The target is the large polyvalent protein associated domain-containing protein from Capnocytophaga, possibly a single domain of it.

Target sequence: MYTYIPTTERAKNIRQELKQLGYNNKKVSVRCDRGSINVILKFIPNTEQVKEVKKVAEKFEKIHYDEATGEILSGGNTFVFVEYPRNEEELKRQSRYIY

Starting binder sequence: SRLRRLFLAIAEAVRLIMPNESRIRFLERLAGEVEKVEADELMREVRKLEDFADKLEAHAGSPEMKARIQYLRIRIRALREAVEARRAANQ

Predicted structure:
């Protein structure tokens, strides 16, 4: 887990693991945005599905901090966000942010 | 506008915690376009900022860093309230 992995490779790995759990490209969008990965569920999930997706996706998060000062370092960070619609209205509007 | 100022204040608060140029530039661009963005989309951005603050706090190792993050959270709360007010006004 200490090997440097580019953000695009982390996103690829997230996609692959989610697919193995049954979350294919029709169900999930995984997008890179300089220093962040957005995992967007294309359906209204239950609590267990959210936990499952977060568990997979957040394995590939990396936040660098300086142990001596407690400061978060500015370089090399990869933040992972899991987003999902909470109701039918949000689901219908979701296409605006995916594309 | 109030929403524009809040997004700019959040961008500055992020700069004090970690200077992430792409995130700051995005917040500044969003501030400039905020009147054209629907309230539901603004709420999505609020939720992302709340998650971001949670991640920063989980890795904060000093009281000074924790204080900066609390300042950020105060601004995010104000933003959420302003977005909810806009959503209510548009009903």
């Amino acid at each position: 887990m200490y090997t440097y992995i580019p953000t695009t490779e982390r996103a690829k790995n997230i996609r692959q693991e989610l697919k193995q759990l049954g979350y294919n490209n029709k169900k999930v969008s995984v997008r890179c945005d300089r220093g962040s990965i957005n995992v967007i569920l294309k359906f209204i999930p239950n609590t267990e599905q959210v936990k499952e997706v977060k568990k997979v996706a957040e394995k590939f998060e990396k936040i660098h901090y300086d142990e001596a000062t407690g400061e978060i370092l500015s370089g090399g960070n990869t933040f992972v966000f899991v987003e999902y619609p909470r109701n039918e209205e949000e689901l219908k509007r979701q296409s605006r942010y995916i594309y | 506008s109030r929403l524009r100022r809040l997004f700019l204040a959040i961008a500055e608060a992020v700069r004090l915690i970690m200077p992430n140029e792409s995130r700051i530039r995005f917040l500044e661009r969003l501030a400039g376009e905020v009147e054209k963005v629907e309230a539901d989309e603004l709420m999505r951005e609020v939720r992302k900022l709340e998650d971001f603050a949670d991640k920063l706090e989980a890795h904060a190792g000093s009281p000074e860093m924790k204080a900066r993050i609390q300042y950020l959270r105060i601004r995010i709360r104000a933003l959420r309230e302003a977005v909810e007010a806009r959503r209510a006004a548009n009903q």

Every structure and binding outcome here is a model's prediction, not a measurement.

## Candidate 1

What happens if the starting binder swaps M to V at position 18, R to Q at position 44, R to A at position 47 and R to E at position 68?

Prediction: Binding is weaker, so the starting design remains the parent. The model cannot place this candidate reliably. The three arginines form salt bridges with target E83, E90 and E71, so removing their positive charge is a plausible cause.

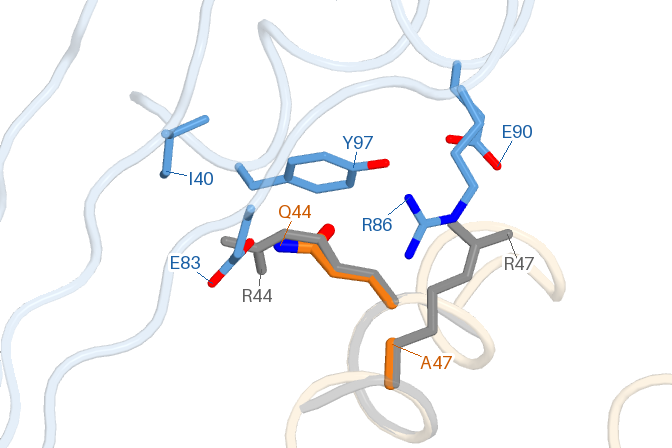
R to Q at position 44 and R to A at position 47 on the parent's pose, with old side chains gray, new ones orange, and target residues including E83 and E90 blue. Only one of the repeated predictions is pictured each time, with dashes for its possible hydrogen bonds; the text goes by what most predictions agree on, which may be fewer bonds.

## Candidate 2

What about R to I at position 23, E to D at position 38, F to L at position 52 and A to E at position 78?

Prediction: Binding is essentially unchanged, and the parent stays. Binder I23 gives up arginine's hydrogen bond to target S36 and rests against F79, while binder D38 loses the bridge to target R96. Leucine at 52 still covers target F79 and F81. Gains and losses may cancel.

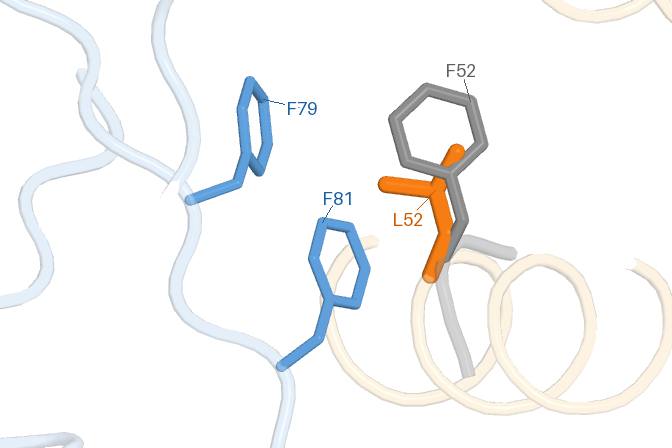
F to L at position 52, beside target F79 and F81.

## Candidate 3

How does the binder fare with S to F at position 22 and H to L at position 59?

Prediction: It is more likely to bind, and becomes the parent. In helix 2, binder F22 lies against target R34, though serine's hydrogen bond is gone. In helix 3, binder L59 keeps histidine's contacts with target I63, Y65 and I72 and adds a backbone hydrogen bond to Y65. Leucine plausibly suits this greasy patch, but either swap could be responsible.

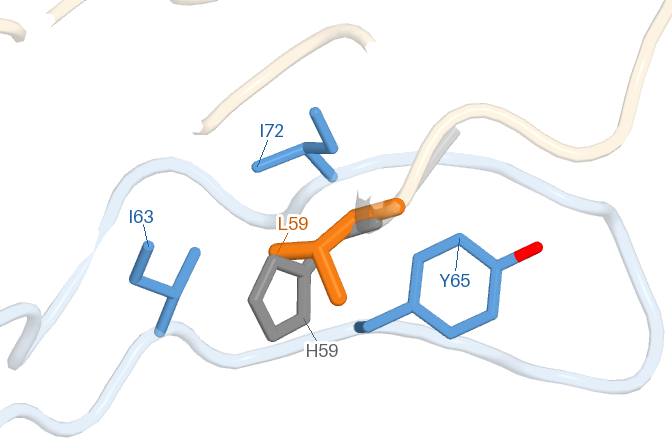
H to L at position 59, among target I63, Y65 and I72.

## Candidate 4

What follows from E to I at position 41 and L to F at position 56, both in helix 3?

Prediction: Binding is much weaker, and the parent stays. No dependable complex emerges. The parent's E41 has no lasting partner, whereas its L56 nestles against target I72 and F79, where a phenyl ring may be too bulky.

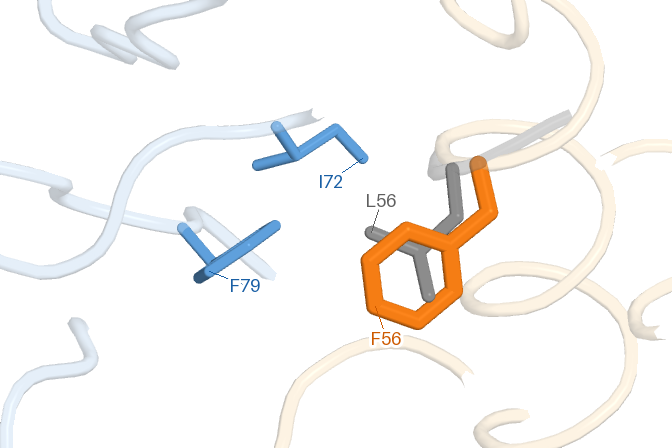
L to F at position 56, beside target I72 and F79.

## Candidate 5

Now take P to R at position 19, K to M at position 48, L to I at position 59 and M to Q at position 65. Which way does binding move?

Prediction: It weakens, so these swaps are dropped. Binder I59 still meets target I63 and I72 but loses Y65, perhaps because isoleucine branches closer to the backbone. Binder Q65 trades packing against target E71 for a hydrogen bond, and position 48 loses its positive charge beside target E83.

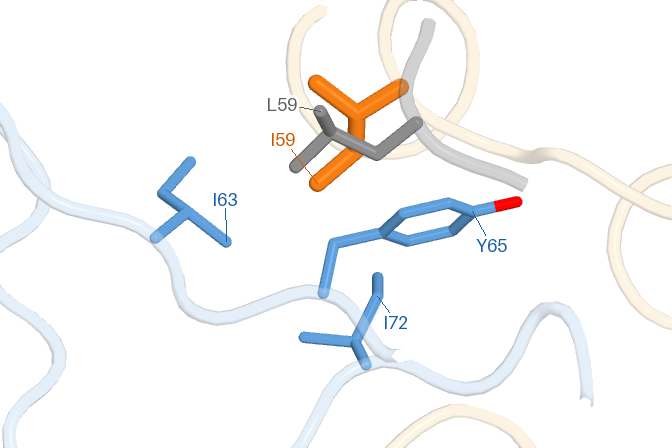
L to I at position 59, with target I63, Y65 and I72.

## Candidate 6

What do R to Y at position 47 and K to L at position 55 do?

Prediction: They make the design far less likely to bind, and are discarded. Its placement is uncertain. In the parent's helix 3, R47 pairs with target E90, while K55 pairs with target E61 and hydrogen-bonds to the backbone of target V80. Neither replacement supplies a positive charge.

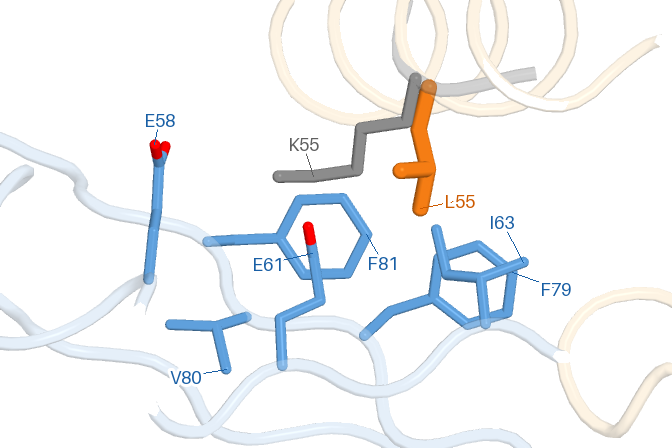
K to L at position 55, overlaid on the parent's pose near target E61, V80 and F81.

## Candidate 7

What would you expect from I to F at position 17 and E to A at position 41?

Prediction: Binding is weaker, and the parent remains. Binder F17, in helix 1, gains a hydrogen bond between its backbone and that of target I72. However, binder K48, L56 and M65 lose packing against target E83, F79 and E71, respectively, which may outweigh the gain.

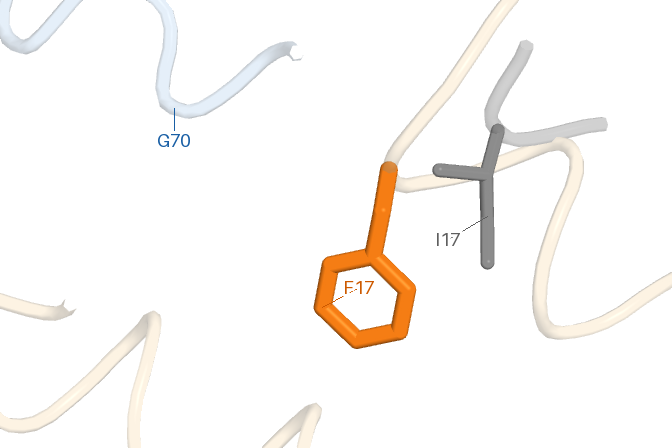
I to F at position 17, near target G70.

## Candidate 8

What if R to H at position 47 accompanies L to F at position 56?

Prediction: Binding is much weaker, and neither swap is kept. The model finds no convincing arrangement. Both candidates carrying F56 fare badly, which fits crowding, but a mostly neutral histidine at 47 probably also forfeits the bridge to target E90.

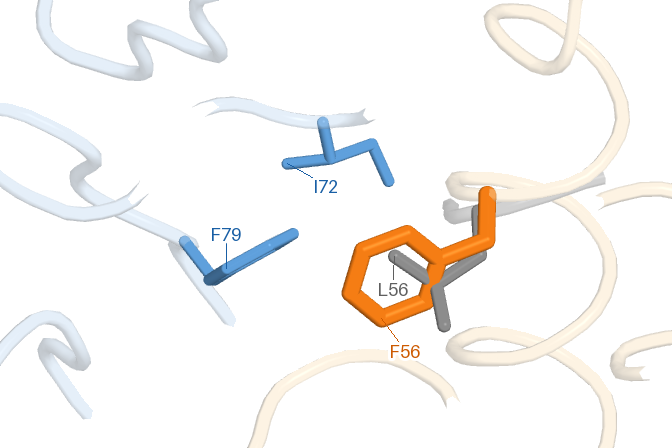
L to F at position 56, with target I72 and F79.

## Candidate 9

Consider P to K at position 19, E to N at position 38, R to M at position 44 and A to E at position 60. What results?

Prediction: This candidate is far less likely to bind, so the parent stands. Its contacts cannot be read reliably. In the parent, loop positions 19, 38 and 60 only graze the target, so suspicion falls on losing binder R44, which bridges to target E83 and leans on Y97.

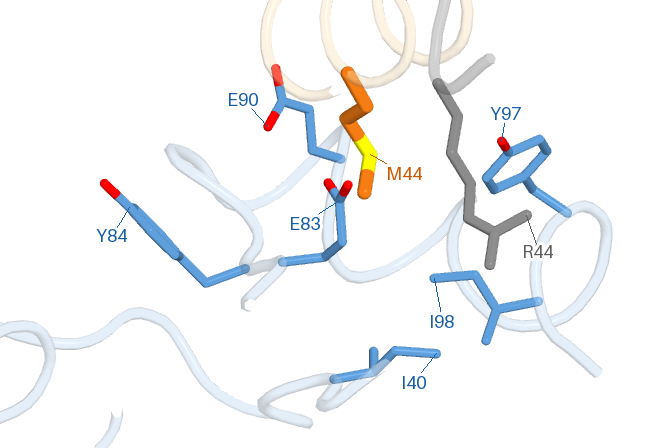
R to M at position 44, near target E83 and Y97.

## Candidate 10

How about P to D at position 19 with K to Y at position 55?

Prediction: Binding weakens sharply, and the parent is retained. No trustworthy pose is found. Tyrosine cannot reproduce lysine's salt bridge to target E61, a likely cost, although the loop swap may contribute.

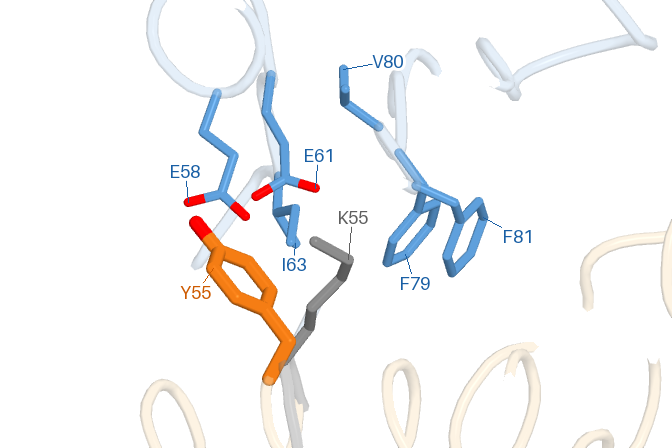
K to Y at position 55, overlaid on the parent's pose near target E61, V80 and F81.

## Candidate 11

What comes of I to V at position 10, in helix 1, and F to E at position 26, in helix 2?

Prediction: Binding is stronger, and this is the new parent. Binder K48 gains packing against target F81, but the contacts at the swapped positions do not explain the result. Binder V10 has no persistent target partner, and binder E26 sits near the similarly negative target D33.

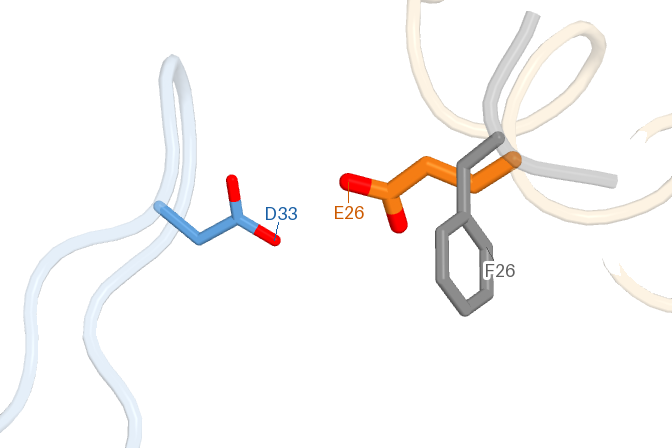
F to E at position 26, near target D33.

## Candidate 12

Where do N to D at position 20, E to H at position 45, F to L at position 52 and P to G at position 63 lead?

Prediction: The design is more likely to bind, and all four carry forward. Binder L52 keeps target F79 but releases F81, and binder P19 settles against target S74. Binder R23 and L59 shed some packing, while the other swapped residues make little or no contact. No single cause stands out.

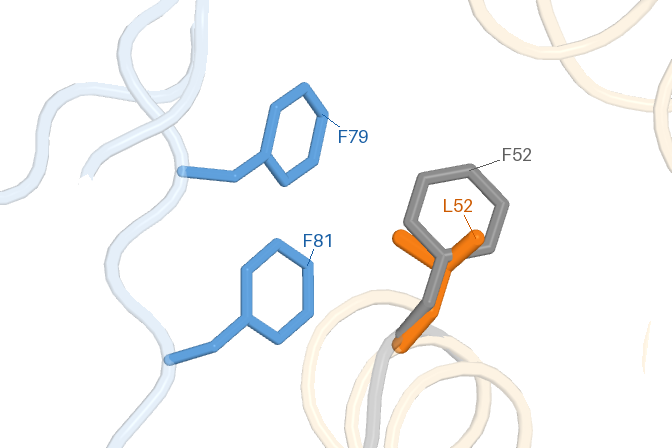
F to L at position 52, with target F79 and F81.

## Candidate 13

What is the effect of D to S at position 40 and K to R at position 55?

Prediction: Binding is much weaker, so the parent holds. Binder R55 bridges to target E58 and E61 and keeps the V80 bond, but loses lysine's packing against I63 and F81. Charge alone may not suffice there. Binder S40 also reduces a salt bridge with target R93 to a hydrogen bond, so the cause is unresolved.

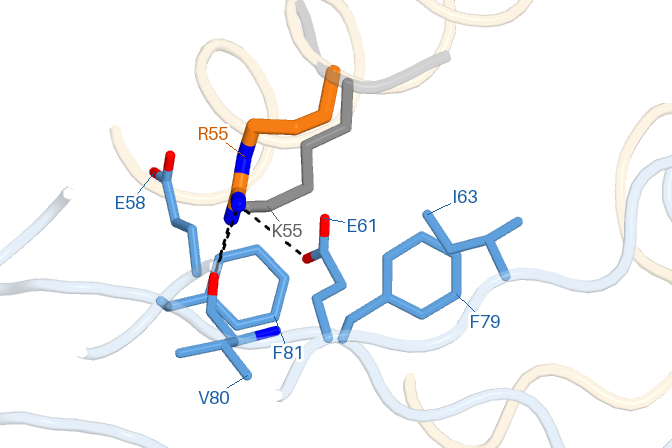
K to R at position 55, among target E58, E61, I63, V80 and F81.

## Candidate 14

How does the model judge F to H at position 22 plus R to T at position 47?

Prediction: The candidate is less likely to bind and is set aside. Binder H22 keeps its contact with target R34 and adds a hydrogen bond to D33. Yet the short T47 no longer reaches target E90, and binder K48 and R87 lose their bridges to target E83 and E90, probably the greater cost.

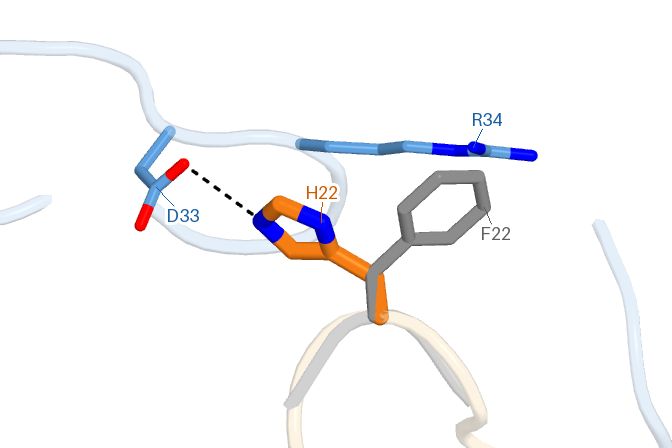
F to H at position 22, beside target D33 and R34.

## Candidate 15

What changes with L to V at position 56 and R to M at position 68?

Prediction: Binding is weaker, leaving the parent in place. The smaller binder V56 still touches target I72, but M68, in the binder's helix 4, loses the bridge to target E71. Binder K48 also loses its bridge to target E83. These missing charge pairs may explain the decline.

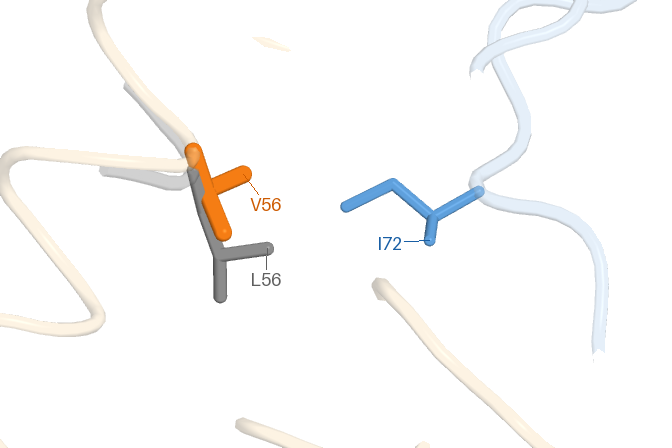
L to V at position 56, beside target I72.

## Candidate 16

Suppose the swaps are R to K at position 23, R to N at position 44, R to A at position 47 and S to N at position 62. What then?

Prediction: Binding is far weaker, and none is kept. Binder K23 drops the hydrogen bond to target S36, and binder N44 and A47 lose the bridges to target E83 and E90. Short, neutral side chains seem poorly matched to this acidic surface.

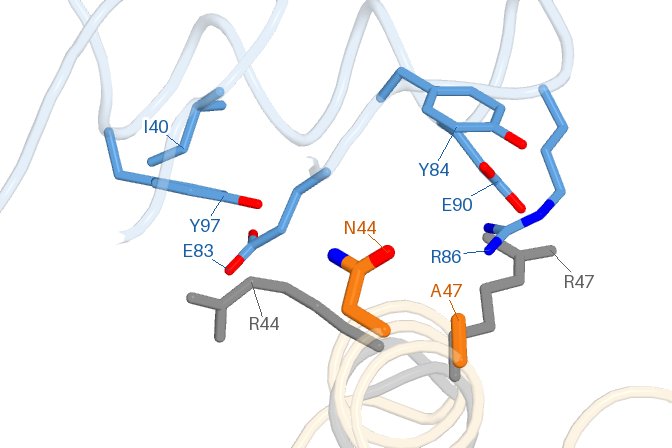
R to N at position 44 and R to A at position 47, near target E83, R86, E90 and Y97.

## Candidate 17

What do you expect of E to D at position 38 with R to Q at position 47?

Prediction: The design is much less likely to bind, and the parent stays. In a binder loop, D38 bridges to target R93 instead of R96. Binder Q47 merely brushes target R86 and loses E90, suggesting that arginine's bridge is worth its closeness to the positive R86.

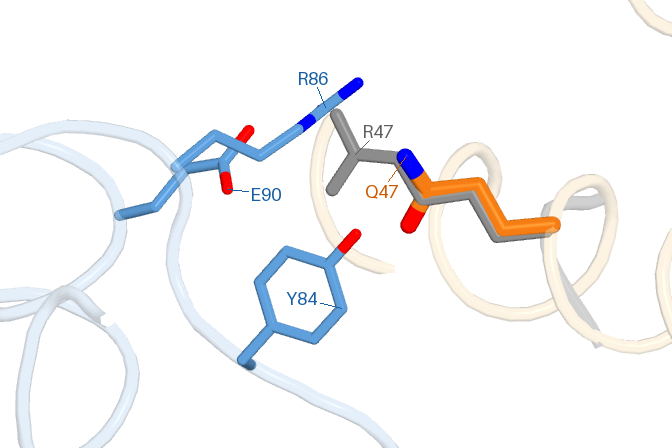
R to Q at position 47, with target Y84, R86 and E90.

## What this target wants

The best design is candidate 12, which also inherits the swaps of candidates 3 and 11. Its predicted binding is far stronger than the starting binder's, and the model is confident in its interface.

Final binder sequence: SRLRRLFLAVAEAVRLIMPDEFRIRELERLAGEVEKVEADELMRHVRKLEDLADKLEALAGSGEMKARIQYLRIRIRALREAVEARRAANQ

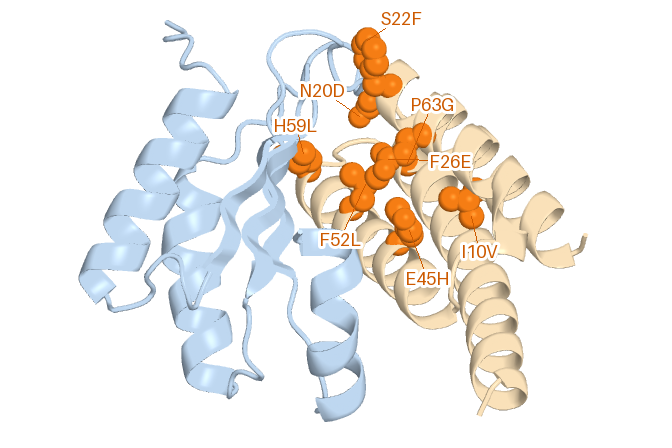
The final complex, with the target pale blue, the binder pale orange, and side chains that differ from the start as orange spheres.

The predictions favor long, positive side chains along binder helix 3: R44 and K48 for target E83, R47 for target E90, and K55 for target E61. Lysine at 55 also packs against target I63 and F81 and bonds to the V80 backbone. Beside these charges, they favor leucines at 52, 56 and 59 against the target's hydrophobic F79, I72 and I63.

Around this core, binder F22 rests on target R34, binder R68 pairs with target E71, and the binder's acidic E38 and D40 meet target R96 and R93.

The model disfavors every candidate that replaces binder R44, R47, K55 or R68, even with arginine at 55, and every one that makes position 56 larger or smaller. Those are the swaps to avoid, although each comes with others, so its individual cost remains an inference.